# Minibinder mutations on the helical face of a Ghunavirus hydroxylase

The binder covered a mostly helical surface near the N-terminus of a hydroxylase from an unclassified Ghunavirus. Two helical stretches of the target supplied a patch of aliphatic and aromatic side chains, bordered by charged ones. All structures and binding effects described here were computed, not measured in a laboratory.

Target sequence: MAYLSPRYCAEILKEVKKFPHTVNDEEPEEAQIPEVVFQNEHPVLFEVFRSFWADAGVTLAKVLLGLDPVNLTTVQAAQYVPTGISRGHWHIDQDSDVTLVVALNDDHKGGGTMVYRGPFAEAVEVPQNETGWAMLFCGKTTQHYGIPVTEGERNLLVHWSEIK

Starting 75-residue minibinder: SSYFTREEREELLVELPPAFAALRRIKGPAISQRVVKLFNSLHSRGKDAVRKGNAKAADDNIIAMIFIVRHFIDN

Folding the sequences together gives this model.
């Protein structure tokens, strides 16, 4: 679904590229993706993203998932490059009741998401979204993994939220 | 680190509130009271930071104001 315009995504990406990217060393090495963690590192911009979440993201989760994730806890810009580190294994988002992933760009090769459909159906490939389009899913129950990037750079704006 | 010069900060703090007010007239209820309150808080904090000589805080608040305005221009 369309969440942000391509022009606005380009402005976010320009700003994000000025910031240092870090890894979460508590994750396994194969999941240590370079990222900017807004709630920790850029709390004033995080206030802006929280405000948009309260206006739009919560409503989308309510309409599409029947959930009310009023508490946005995390926003991060994740950067995937062809150098081999990816979230290329089945996982869930343990700390997110509702996850929203916005594509900040789509001018790379590779990307997209594999989604587990249970033991009685084949996993489904969700193709790489157009810039500004988002995936919305229940983080704690949806097993998924990122398809590797083979050329260029894949940038995502990832939102984690909680039902209160 | 200085994202803006002192002159740019003062200019943006003068120019951004009328730009946001014009967007509020055009967009109407699409701009929530939550967003209006945040914008006004960022503006007040930005002016206070400039007065106190805190360049980083001033830049942080002004950047956030810009991203609010751009959201409603671009979306």
């Amino acid at each position: 679904m369309a969440y942000l315009s391509p022009r606005y995504c380009a402005e976010i990406l320009k700003e994000v590229k000025k910031f240092p990217h870090t890894v979460n060393d508590e994750e396994p090495e194969e999941a240590q993706i370079p990222e900017v963690v807004f709630q920790n590192e850029h709390p004033v911009l995080f206030e802006v993203f929280r405000s948009f979440w309260a206006d739009a993201g919560v409503t989308l989760a309510k309409v599409l998932l029947g959930l009310d994730p009023v508490n946005l806890t995390t926003v991060q810009a994740a950067q995937y490059v062809p150098t081999g580190i990816s979230r290329g294994h089945w996982h869930i988002d343990q700390d997110s009741d509702v996850t929203l992933v916005v594509a900040l760009n789509d001018d790379h090769k590779g990307g997209g998401t594999m989604v587990y459909r249970g033991p009685f159906a084949e996993a489904v490939e969700v193709p790489q979204n157009e810039t500004g389009w988002a995936m919305l899913f229940c983080g704690k129950t949806t097993q998924h993994y990122g398809i590797p990037v083979t050329e260029g750079e894949r940038n995502l704006l990832v939102h984690w939220s909680e039902i209160k | 680190s200085s994202y803006f010069t002192r002159e740019e900060r003062e200019e943006l703090l003068v120019e951004l509130p009328p730009a946001f007010a014009a967007l509020r007239r055009i967009k109407g209820p699409a701009i929530s009271q939550r967003v209006v309150k945040l914008f006004n808080s960022l503006h007040s904090r930005g002016k206070d930071a400039v007065r106190k000589g805190n360049a980083k805080a001033a830049d942080d608040n002004i950047i956030a104001m810009i991203f609010i305005v751009r959201h409603f221009i671009d979306n």

The binder met this surface mainly through helices 2 and 3. Each candidate was made from, and compared with, the template, meaning the best design up to that point. All mutations were in the binder.

## 1. V35L, F67E and D74E

Binder V35 grazed target S51 and D55. F67 lay against target Y8, E11, I12, E15 and L45, with a backbone hydrogen bond to Y8, while D74 touched target R7 and Y8 and hydrogen-bonded through backbone to S5. Predicted affinity was far lower, and no reliable pose emerged. Putting a carboxylate between nonpolar and acidic side chains at position 67 was a plausible cause, though the mutations were not separated.

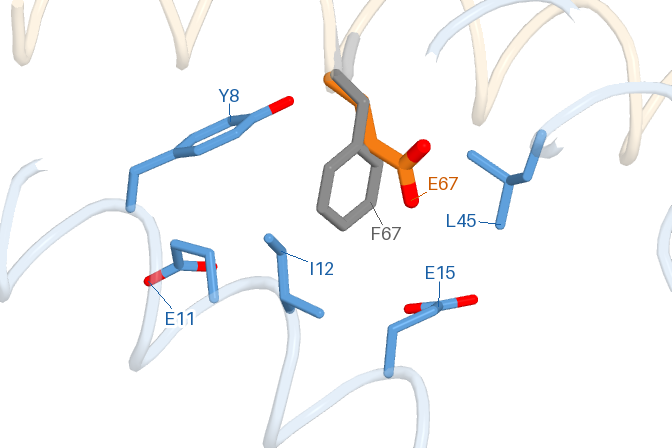
F67E laid onto the template's pose near target Y8, E11, I12, E15 and L45, with the old side chain gray, the new one orange and target residues blue. Only one of the repeated predictions is pictured each time, with dashes for its possible hydrogen bonds; the text counts only contacts that most of the models share.

## 2. R34K

In helix 2, binder R34 rested on target A54 and formed a salt bridge with D55. Lysine gave lower predicted affinity. It only brushed target S51 and A54, suggesting that the salt bridge needed arginine's reach and geometry as well as its charge.

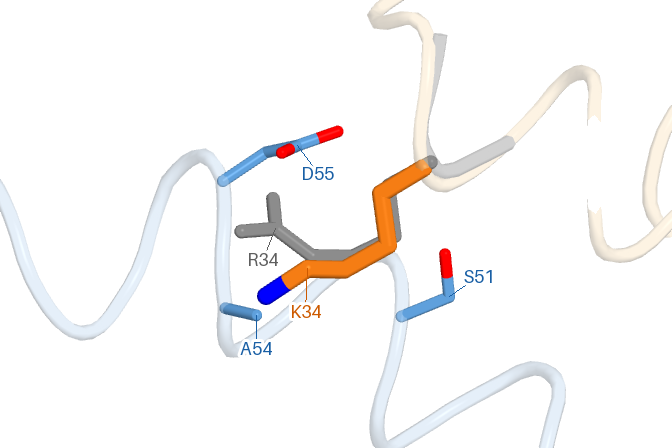
R34K beside target S51, A54 and D55.

## 3. N61D

Binder N61, in helix 3, made slight contact with target V44. Predicted affinity fell. Aspartate kept that contact and binder V35 gained one with target F52, so the contacts did not explain the loss.

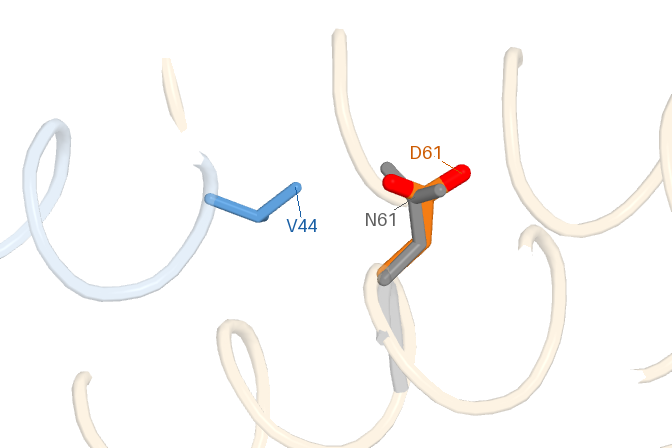
N61D next to target V44.

## 4. A64S

Binder A64, also in helix 3, lightly touched target V44, L45 and V48. With serine, predicted affinity was much lower. The complex could not be modelled with confidence, perhaps because a hydroxyl would lose its water partners among these nonpolar side chains.

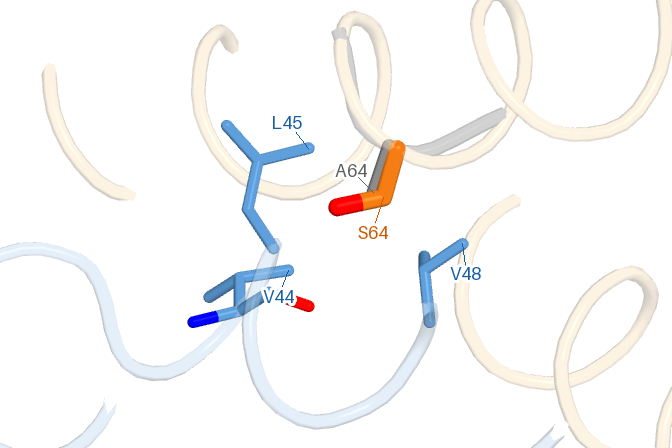
A64S laid onto the template's pose by target V44, L45 and V48.

## 5. S32N, F67Q and H71Y

Binder S32 hydrogen-bonded to target D55, F67 spanned the patch from target Y8 to L45, and H71 leaned on target Y8 and F52. The combination had far lower predicted affinity. N32 kept its bond and Y71 added target L4, but binder R34 lost its salt bridge. Q67 hydrogen-bonded to Y8 and packed only against L45. Losing the phenyl ring probably contributed, although no mutation could be singled out.

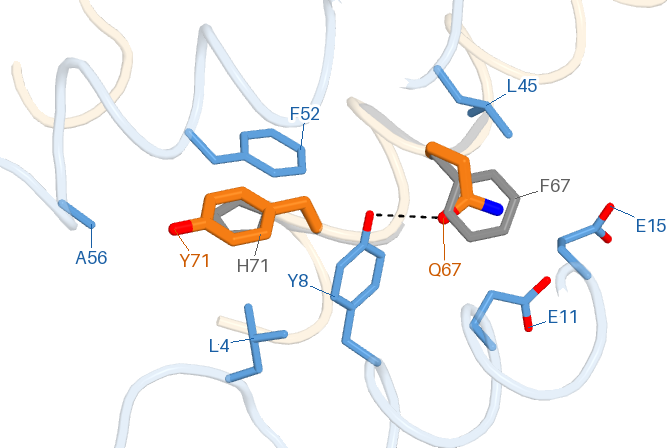
F67Q and H71Y among target L4, Y8, E11, E15, L45 and F52.

## 6. D74H

At the end of helix 3, binder D74 touched target R7 and Y8 and made a backbone hydrogen bond with S5. Predicted affinity was essentially unchanged. Histidine preserved these contacts, so the negative charge seemed dispensable. Elsewhere, contacts shifted, with binder F67 trading target Y8 and E11 for F49.

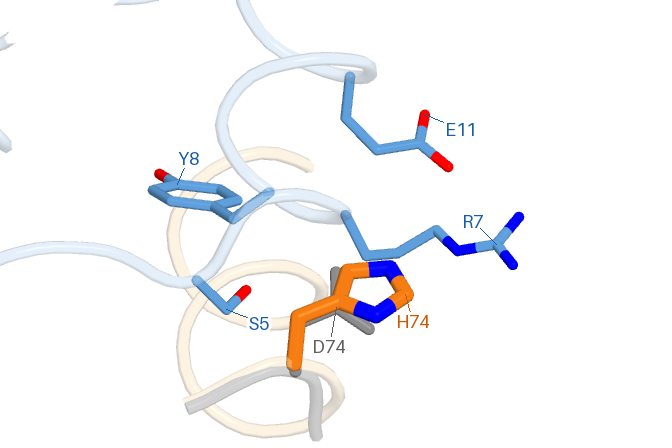
D74H near target S5, R7, Y8 and E11.

## 7. A64W

The methyl group of binder A64 just reached target V44, L45 and V48. Tryptophan made predicted affinity far lower and left no dependable pose. The indole was likely too large for the space, implying that size mattered here alongside polarity.

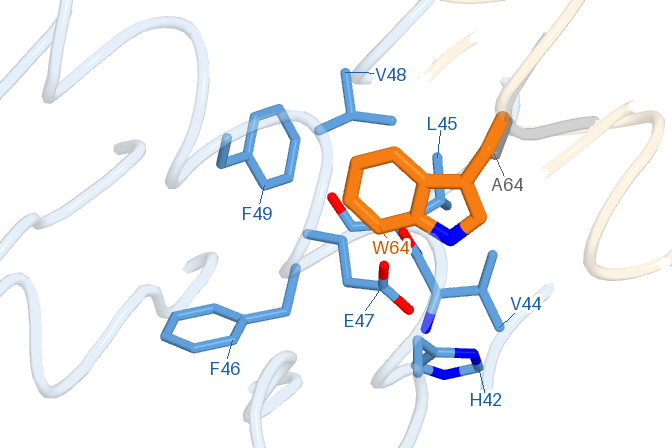
A64W laid onto the template's pose among target residues including V44, L45 and V48.

## 8. R70L

Binder R70, in helix 3, lay along target Y8 and E11 and formed a salt bridge with E11. This candidate's predicted affinity was lower. Leucine retained the packing but could not pair with the carboxylate, a likely cost. Among other shifts, binder D74 lost its hydrogen bond to target S5.

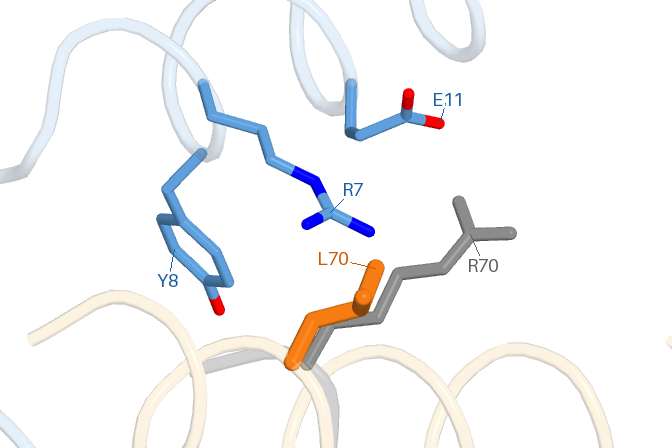
R70L beside target R7, Y8 and E11.

## 9. R34E

Binder R34 paired with target D55 and covered A54. Reversing its charge left predicted affinity much lower. Glutamate merely skimmed A54, and repulsion from D55 may explain why it fared worse than lysine.

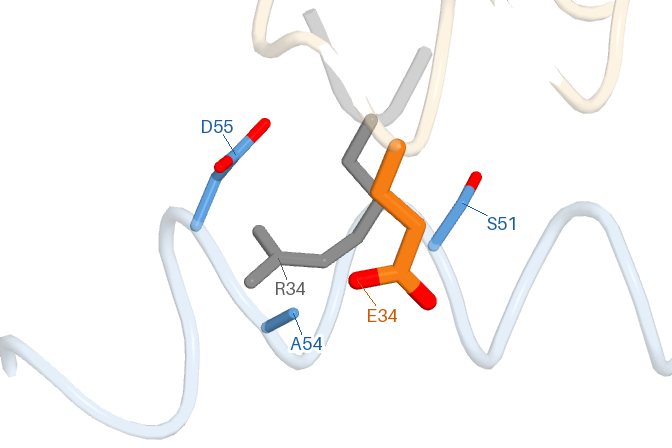
R34E near target S51, A54 and D55.

## 10. L42A

Binder L42, in helix 2, had only marginal contact with target V44. Predicted affinity dropped steeply. Alanine made no lasting target contact, and binder F67 shifted much as in candidate 6, where the shift had cost little. The contacts thus explained little, though leucine may have supported the binder's own helix packing.

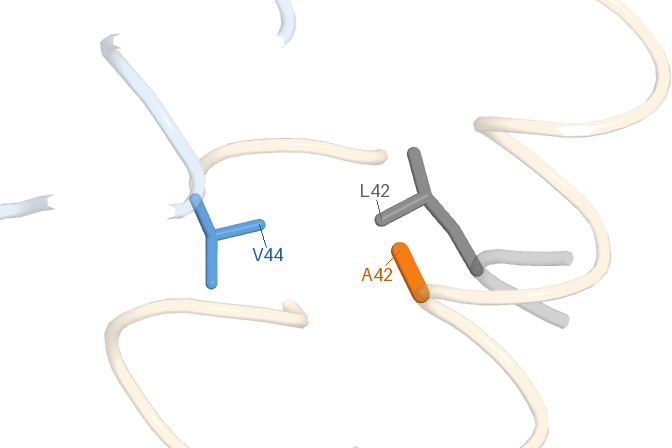
L42A near target V44.

## 11. Y3H, R34Q and R45N

Binder Y3, in the N-terminal loop, hydrogen-bonded to target E15 and K18 and touched E15. R34 and R45 formed salt bridges with target D55 and E47, respectively. Together, the mutations lowered predicted affinity. H3 kept tyrosine's contacts, Q34 made only a hydrogen bond to D55, and N45 came away from the target. The two missing salt bridges were the likeliest reason, in unknown shares.

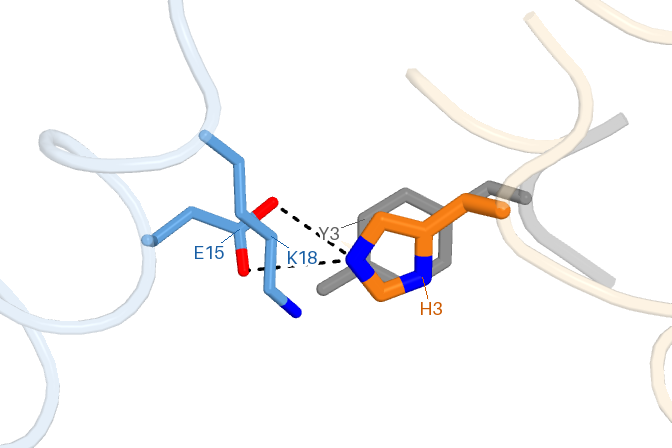
Y3H beside target E15 and K18.

## 12. H71F

Binder H71 sat against target Y8 and F52, late in helix 3. Phenylalanine left predicted affinity about level. It kept both partners and reached target L4, but the added nonpolar contact apparently brought no net benefit.

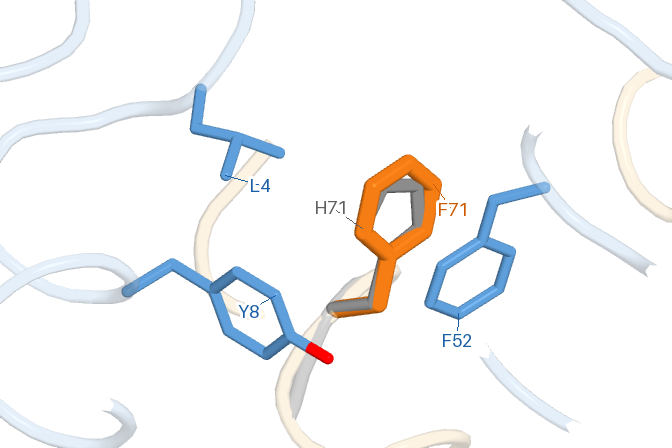
H71F with target L4, Y8 and F52.

## 13. H71Y

This mutation replaced the same binder histidine against target Y8 and F52. Predicted affinity was higher, and the candidate became the template. Tyrosine touched target L4, Y8 and F52, just as phenylalanine had. Its hydroxyl may have suited the edge of the patch, although no new hydrogen bond appeared. Candidate 5 had carried H71Y too, so its loss probably came from the accompanying mutations.

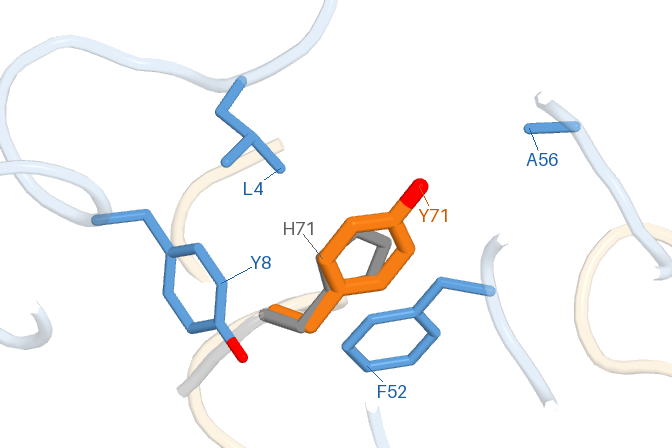
H71Y with target L4, Y8, F52 and A56.

## 14. P17A, Q33E and M65Q

Binder P17, Q33 and M65, one in each helix, had no persistent target contacts. Against the Y71 template, predicted affinity was far lower. The replacements also stayed clear of the target, while binder F67 stopped packing against target Y8 and E11. An indirect effect on the binder's shape was possible, but the contacts did not establish a cause.

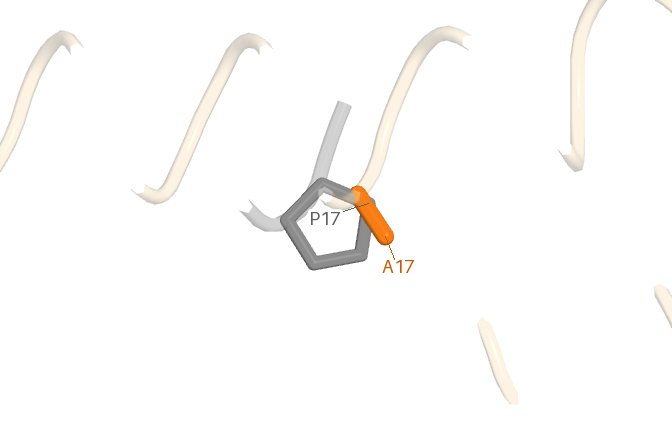
P17A, with no target residue close enough to draw.

## 15. A64Y

In this template, binder A64 nestled against target V44. Tyrosine brought much lower predicted affinity, with no trustworthy pose. Together with serine and tryptophan, it suggested a tight site that accepted neither polarity nor bulk.

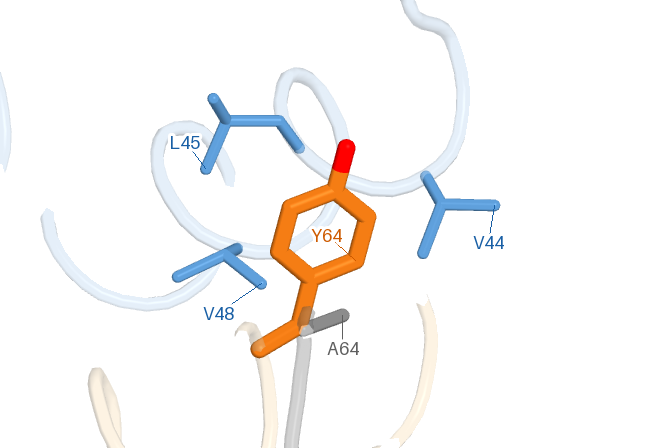
A64Y laid onto the template's pose by target V44, L45 and V48.

## 16. E7R, L12A and K47Q

Binder E7 and L12 in helix 1, and K47 in helix 2, did not consistently touch the target. Predicted affinity rose, and all three mutations joined H71Y in the template. None of the new residues made a stable target contact, leaving the gain unexplained. Altered surface charge or helix stability might have helped, but no single mutation could be credited.

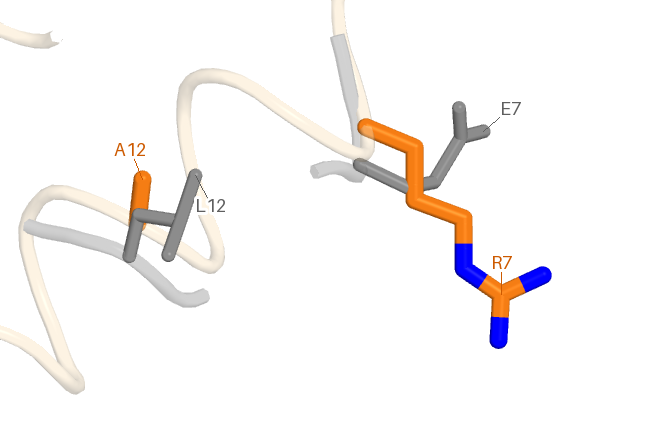
E7R and L12A, with no target residue close enough to draw.

## 17. Q33E, D48E and M65Q

Binder Q33 and D48 in helix 2, and M65 in helix 3, lacked regular target contacts. Predicted affinity hardly moved, so the template was kept. The replacements likewise made no lasting contacts. Tolerance of Q33E and M65Q here cast suspicion on P17A in candidate 14, although the backgrounds differed and P17A was never tried alone.

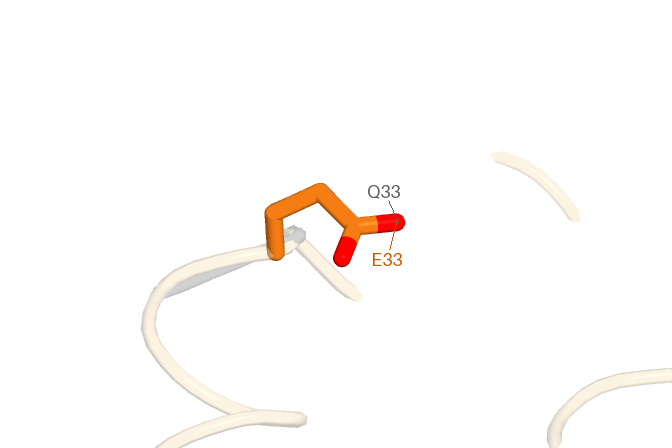
Q33E, with no target residue close enough to draw.

## The resulting design

Candidate 16 was the best overall, carrying E7R, L12A, K47Q and H71Y. It had higher predicted affinity than the starting design and a confidently modelled interface.

Final sequence: SSYFTRREREEALVELPPAFAALRRIKGPAISQRVVKLFNSLHSRGQDAVRKGNAKAADDNIIAMIFIVRYFIDN

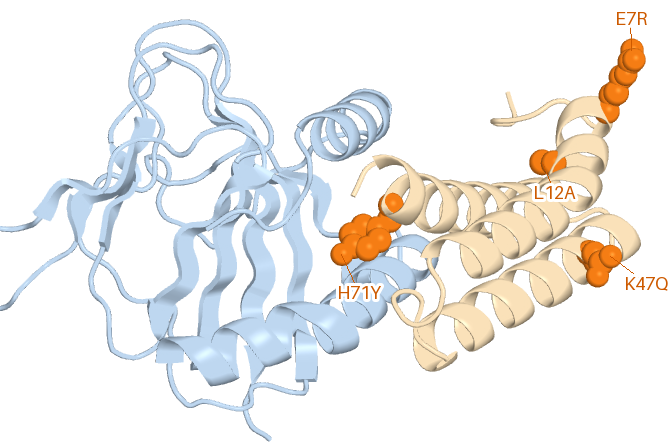
The final complex, with the target pale blue, the binder pale orange and side chains differing from the start as orange spheres.

## What the target wanted

The predictions favored a nonpolar center. Binder F67 covered target Y8, E11, I12, E15 and L45, and both candidates with a polar residue there had far lower predicted affinity, albeit alongside other mutations. Tyrosine was preferred at binder position 71, against target L4, Y8 and F52, and alanine at 64, against target V44. Binder L38, I63 and I68 completed this packing but were never varied.

At the rim, the predictions favored binder R34 opposite target D55 and, less certainly, R45 opposite target E47. Arginine also beat leucine at binder position 70, although in the final model it lacked the salt bridge to target E11 and sat near the like charge of target R7. Binder position 74 accepted aspartate or histidine.

The changes to avoid, by these predictions, were bulk or polarity at binder position 64, an acid at 34 or 61, and trimming L42 to alanine.